The target is a DUF6455 domain-containing protein from Rhodobacterales.

Target sequence: MSGALNRMMSDFRRRQRVRHAMFDHLGIDITDEQAPAHFDELRDTLVACNRCNCTDTCARWIAQGHPGTPHFCRARTAFQKLELASAARPRLREAAE

Starting nanobody, numbered sequentially along the chain: EVQLVESGGGLVQAGDSLRLSCTASGRTSGIRASAWFRQAPGKEREFVSVIIWIIDTTDYADSVRGRFSISADSAKNTVYLQMNSLKPEDTAVYYCAVLLPRNLQGINDPDLYDHWGQGTQVTVSS

In silico complex, binder last:
Amino acid sequence: MSGALNRMMSDFRRRQRVRHAMFDHLGIDITDEQAPAHFDELRDTLVACNRCNCTDTCARWIAQGHPGTPHFCRARTAFQKLELASAARPRLREAAE
Amino acid sequence: EVQLVESGGGLVQAGDSLRLSCTASGRTSGIRASAWFRQAPGKEREFVSVIIWIIDTTDYADSVRGRFSISADSAKNTVYLQMNSLKPEDTAVYYCAVLLPRNLQGINDPDLYDHWGQGTQVTVSS
């Protein structure tokens, strides 16, 4: 496997790991039941993060614990919508859902 | 459940180095972040350092930046805190904590963490 292909695969994997870390950061938890209603937002985060040139800066933003999404994020609206959909559900200790 | 065991604390002189370890066992597959906090007598627990495992990204409190280094060994479920150029004000009980999947905003706030080790004493004499 060529060095260029190895770098491309590694870059893709890191970008997706940072996208998943942003889900954790924002508390995004979209259930399988909810996913069809949010497909556009999920796809938009995937596409934007895969093309992102600010991946390391985004990772540092997350590690610093800053609230919300970074201002430079091209998927900011999609992350915000997913965050709102997740925040509408009660926390785990609530038995009634 | 997750169990955390710290080790490596002790009594050292100012300027010395010390390496703390925190090994997680039990249901560790969901751990997203591991952090070190410390508590000096009469003070609240304060943030020292954090690592977010899947992105291998770290942050530090300003008081330790440049002197302390956090690292992780995912194969051993172990997080390390390398403490260099120790000062008497670093004297505290050092706690390891882990964060399972949920909101990471405020990752430097001890109230976010549910799973803690027992703590290991670090004493730095002048």

Every structure and effect here is computed, by comparing predicted interfaces, and none is measured.

What happens with Arg102→Pro and Asn103→Asp in the nanobody's CDR3?

Result: The predicted effect is strongly negative, so the starting design remains the reference. The original residues only graze the target, both near its Asp24, yet the variant has no reliable binding pose. Proline restricts the backbone, and swapping a positive charge for a neighbouring negative one may be unwelcome beside an aspartate.

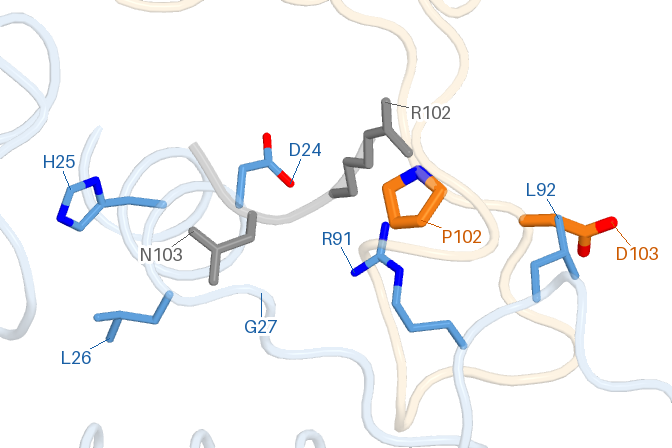
Arg102→Pro and Asn103→Asp laid onto the earlier pose near target Asp24, His25 and Arg91, with old side chains gray, new ones orange and target residues blue. Throughout, dashed lines are the polar contacts of just the one model drawn; the text goes by what most predictions agree on, which may be fewer bonds.

How does Gln105→Pro, further along CDR3, fare?

Result: The variant is predicted to bind far more weakly and is dropped. Gln105 hydrogen-bonds to the backbone of target His25 and Gly68 and rests against His25 and Pro67. Proline cannot donate hydrogen bonds, which may be why no convincing complex emerges.

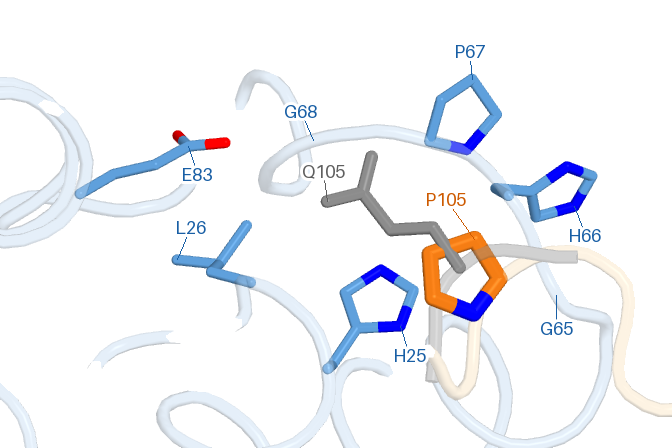
Gln105→Pro beside target His25, Pro67 and Gly68.

What about Ile52→Val with Thr57→Arg, both in CDR2?

Result: Predicted binding is much weaker, and the reference stands. Binder Ile52 lies against target Ile62 and Ala63, and binder Thr57 against Ala59 and Arg60. The variant's placement is uncertain, but valine may leave a gap, or the new arginine may be repelled by Arg60.

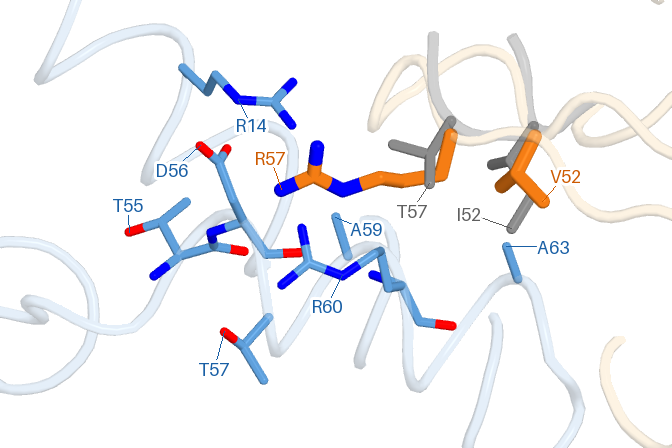
Ile52→Val and Thr57→Arg laid onto the earlier pose near target Arg14, Ala59, Arg60 and Ala63.

What does Leu104→Tyr do in CDR3?

Result: This design is predicted to bind more tightly and becomes the reference. Like leucine, tyrosine sits against target Asp24 and His25 and forms a backbone-to-backbone hydrogen bond with His25. Its partners are the same, so the gain may come from the broad ring covering this helix surface more fully.

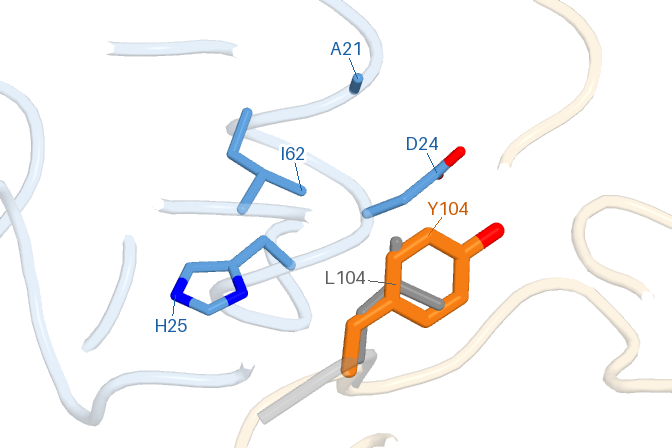
Leu104→Tyr among target Ala21, Asp24, His25 and Ile62.

How do Ile54→Leu in CDR2 and Leu100→Phe in CDR3 work together?

Result: The predicted effect is positive, and both are kept. Ile54 touches target Ala21 and hydrogen-bonds to the backbone of Arg17. Leucine, branching further from the backbone, lies along Arg17, His20 and Ala21, though without that bond at this step. Position 100 has no lasting target contact either way. The wider packing is a plausible cause, but neither substitution is tested alone.

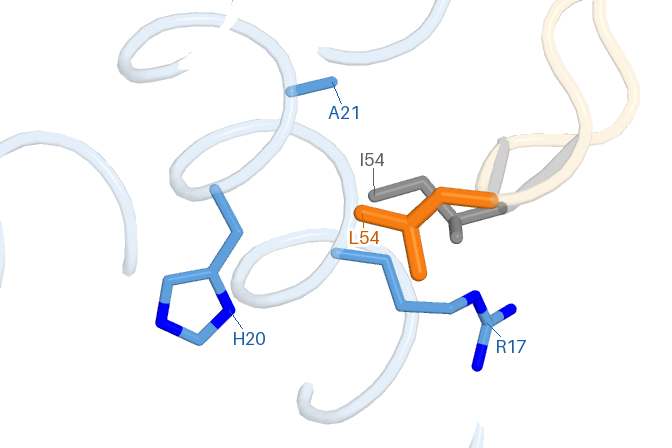
Ile54→Leu beside target Arg17, His20 and Ala21.

What comes of Asp59→Val in CDR2 with Gly106→Glu in CDR3?

Result: The pair is rejected, with a large negative predicted effect. Binder Asp59 meets target Ala63 and Gln64, while Gly106 makes a backbone hydrogen bond with target Gly65. The variant finds no dependable pose. Such a close backbone approach may leave little room for glutamate, though valine also removes a polar neighbour of Gln64.

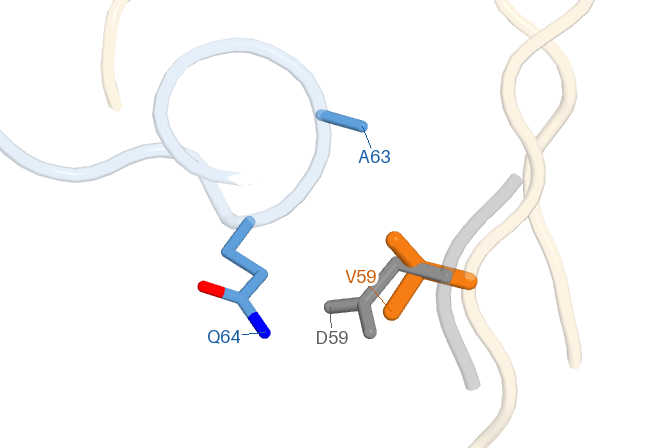
Asp59→Val beside target Ala63 and Gln64.

How does Gln105→Pro behave in the updated reference?

Result: It is predicted to bind much more weakly and is not kept. Proline still touches target His25 and Pro67, but glutamine's hydrogen bonds to His25, Gly68 and Glu83 disappear. Binder Tyr104 also loses its bond to His25 and its contact with Asp24, and the salt bridge from CDR1's Arg32 to target Asp24 becomes simple contact. The disturbance appears to spread beyond the substituted residue.

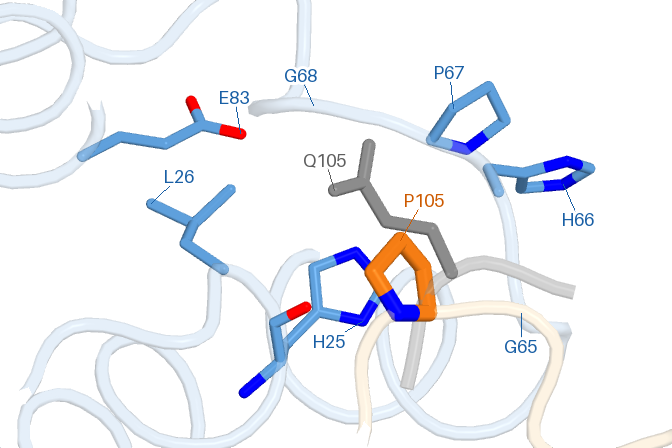
Gln105→Pro with target His25, Pro67, Gly68 and Glu83.

What follows from Leu54→Phe and Gly106→Lys?

Result: Predicted binding weakens sharply, leaving the reference in place. Leu54's fit against target Arg17, His20 and Ala21 and Gly106's bond to Gly65 give way to an unresolved pose. Phenylalanine may be too bulky. Position 106 has now fared badly with either charge, which hints at crowding, although each case includes another substitution.

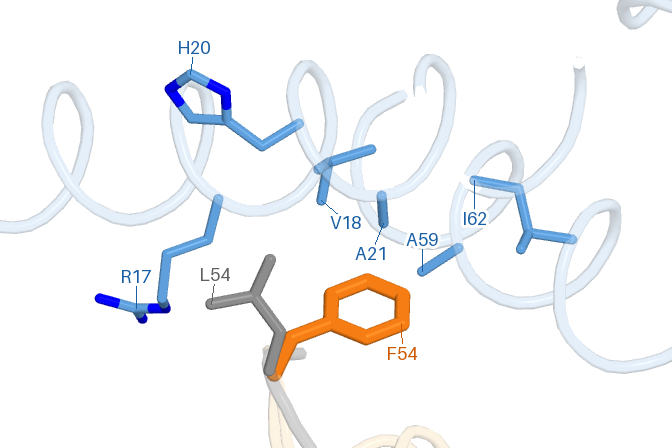
Leu54→Phe near target Arg17, His20 and Ala21.

What is the effect of Val50→Met in CDR2?

Result: The predicted effect is strongly negative, so valine stays. Val50 only brushes target Ala63, yet with methionine the nanobody cannot be placed reliably. That light contact explains little; the longer side chain may disturb the binder's own loops.

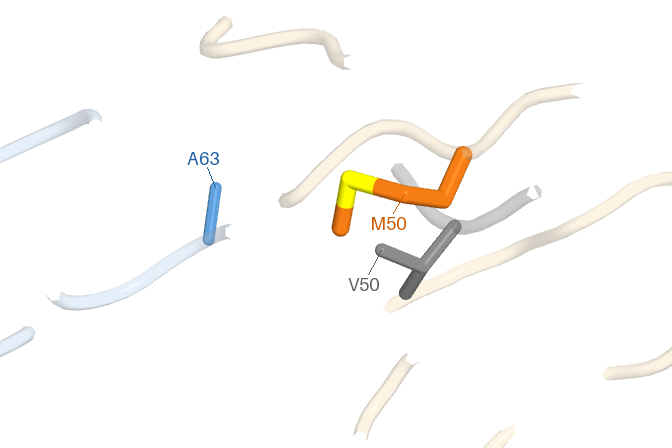
Val50→Met near target Ala63.

How does CDR2 respond to Ile55→Leu with Asp59→Glu?

Result: This variant is predicted to bind far more weakly and is set aside. Leucine keeps isoleucine's contacts with target Arg17, Val18, Ala21 and Ala59, but the backbone hydrogen bond to Arg14 goes. Glutamate stays against target Ala63 and Gln64 and adds a hydrogen bond to Gln64. The lost bond may matter more than the new one, though this trade hardly explains so large a drop.

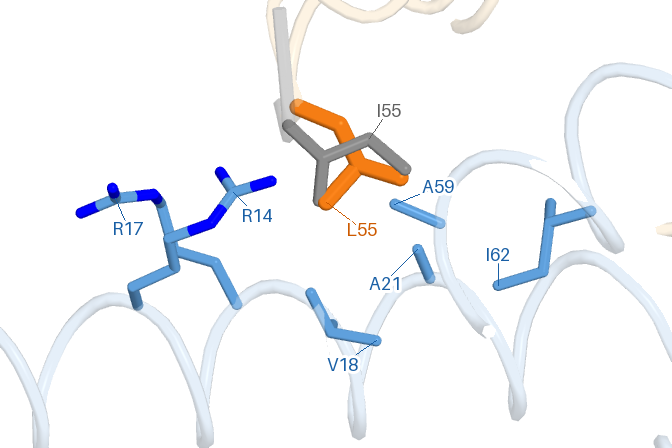
Ile55→Leu among target Arg14, Arg17, Val18, Ala21 and Ala59.

What about Thr58→Ala in CDR2 with Asp109→Arg in CDR3?

Result: Tighter binding is predicted, and the pair enters the reference. Position 58 just skims target Ala63 before and after, and position 109 has no consistent target partner. Elsewhere, binder Thr57 gains contact with target Arg60, while Gln105 loses its bond to Glu83. The benefit seems indirect and cannot be assigned to either substitution.

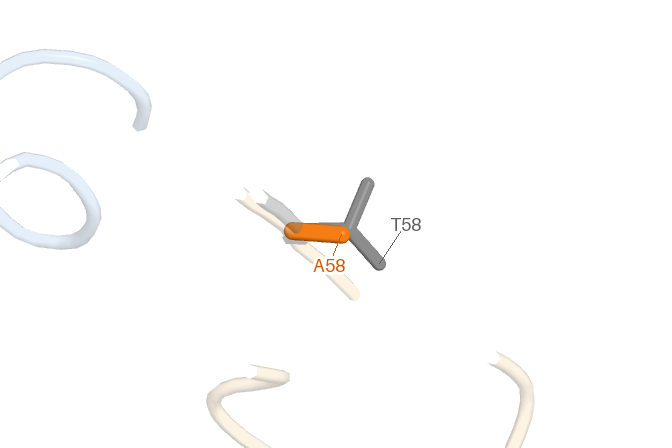
Thr58→Ala, with no target residue close enough to draw.

What do Ile52→Met and Gln105→His do together?

Result: The predicted effect is large and negative, and neither is retained. Ile52 sits against target Ile62 and Ala63, while Gln105 touches His25 and Pro67 and bonds to the Gly68 backbone. No trustworthy pose remains. Histidine can form hydrogen bonds but may lack glutamine's reach, and methionine could equally be responsible.

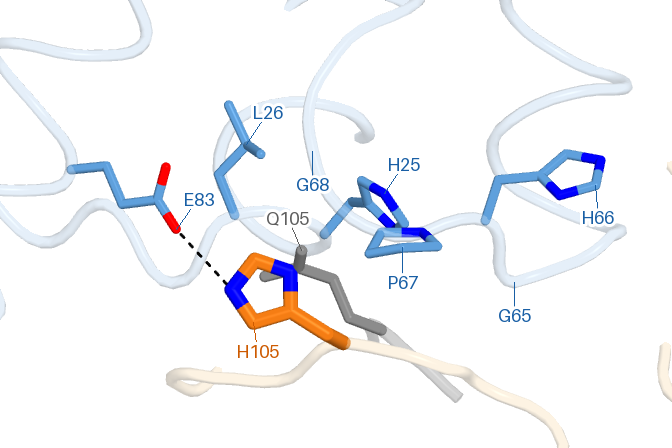
Gln105→His near target His25, Pro67 and Gly68.

How does Gln105→Pro fare in the present background?

Result: Much weaker binding is again predicted, so glutamine stays. Proline keeps only the contact with target Pro67, giving up His25 and the bond to Gly68. Binder Leu54 gains contact with Ala21, but Tyr104 again loses Asp24 and its bond to His25. Proline seems both to remove a donor and to misalign its neighbour.

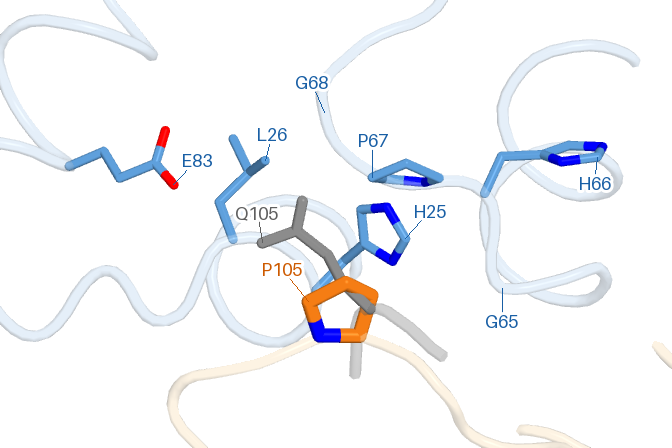
Gln105→Pro next to target His25, Pro67 and Gly68.

What happens with Pro101→Ala in CDR3?

Result: The design is predicted to bind more tightly and takes over as the reference. Proline grazes target Asp24, whereas alanine grazes Glu94. Around it, binder Arg102 settles against Asp24, Leu54 gains contact with Ala21, and Thr57 hydrogen-bonds to Arg14, although Tyr104 loses its backbone bond to His25. Removing proline's constraint may let the loop seat itself better.

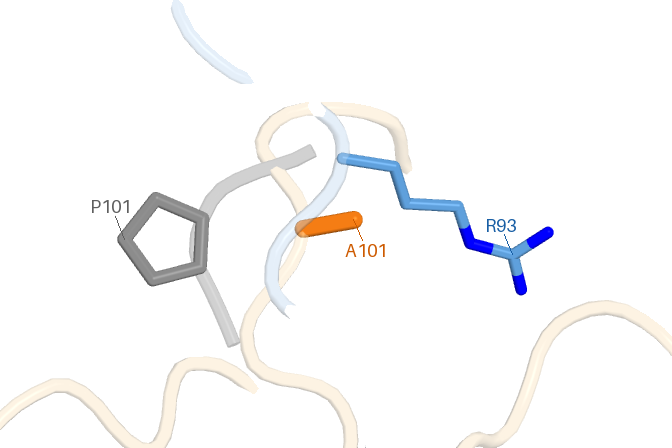
Pro101→Ala near target Arg93, with the old binder laid onto the new pose.

What does Asp114→His, late in CDR3, change?

Result: Predicted binding is about the same, and the reference is retained. Aspartate forms a salt bridge with target Arg93, while histidine has no stable partner. That bridge, near the target's presumably mobile C-terminus, appears to contribute little.

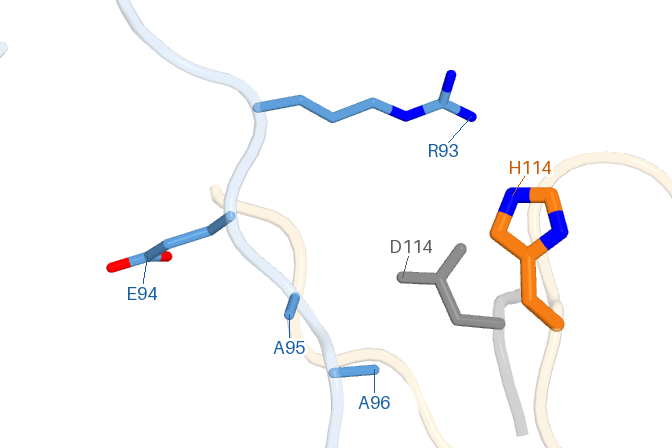
Asp114→His near target Arg93, Glu94 and Ala96.

How does Ile55→Leu fare alongside Leu112→Ile in CDR3?

Result: The predicted effect is negative, and both are discarded. Leu55 keeps the existing packing and adds target Ile62, but again loses the backbone bond to Arg14, and binder Thr57 loses its Arg14 bond too. Position 112 has no persistent target contact in either form. Isoleucine's branching may hold CDR2 in register with Arg14, though Leu55 is never tested alone.

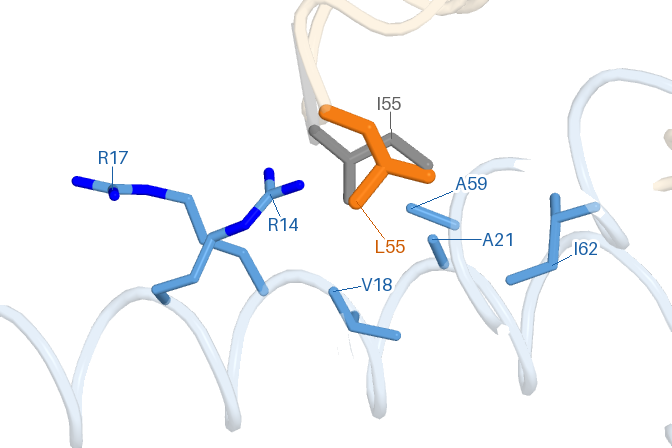
Ile55→Leu with target Arg14, Val18, Ala21 and Ile62.

What does Ile52→Met do by itself?

Result: The variant is predicted to bind far more weakly and is not adopted. Methionine touches the same target residues, Ile62 and Ala63, but binder Tyr104 loses contact with Ala21. The contacts explain this only partly; a flexible chain may support the neighbouring loop less well than compact isoleucine.

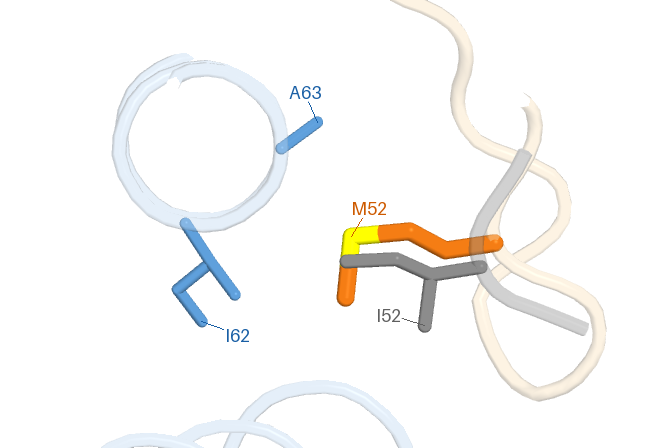
Ile52→Met beside target Ile62 and Ala63.

The best design overall carries Ile54→Leu, Thr58→Ala, Leu100→Phe, Pro101→Ala, Leu104→Tyr and Asp109→Arg. It is predicted to bind far more tightly than the starting nanobody, with a confidently modelled interface.

Final sequence: EVQLVESGGGLVQAGDSLRLSCTASGRTSGIRASAWFRQAPGKEREFVSVIIWLIDTADYADSVRGRFSISADSAKNTVYLQMNSLKPEDTAVYYCAVLFARNYQGINRPDLYDHWGQGTQVTVSS

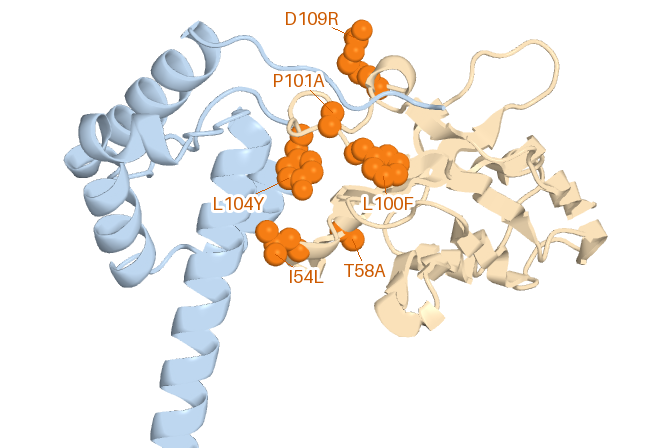
The whole final complex, with the target pale blue, the binder pale orange and side chains that differ from the start as orange spheres.

For this target, the predictions favor medium-sized aliphatic side chains in CDR2, set against two helices. Binder Ile52 covers target Ile62 and Ala63, Leu54 follows Arg17, His20 and Ala21, and Ile55 spans Val18, Ala21 and Ala59. Ile55 and the small, polar Thr57 also hydrogen-bond to target Arg14.

In CDR3, they favor alanine over proline at 101, an aromatic Tyr104 against target Ala21, Asp24, His25 and Ile62, and Gln105 bonding to the backbone of His25 and Gly68. Binder Asn103 and Gly106 add backbone bonds to target Asp24 and Gly65. Positive charge suits the acidic patch, where binder Arg32 and Arg102 form salt bridges with Asp24, and Arg102 with Asp29 as well. The bridge from binder Asp114 appears dispensable.

The clearest things to avoid, by these predictions, are proline at binder position 105 and methionine at 50 or 52. Leucine at 55 and charged side chains at 106 also look unfavorable, though that evidence comes only from paired substitutions.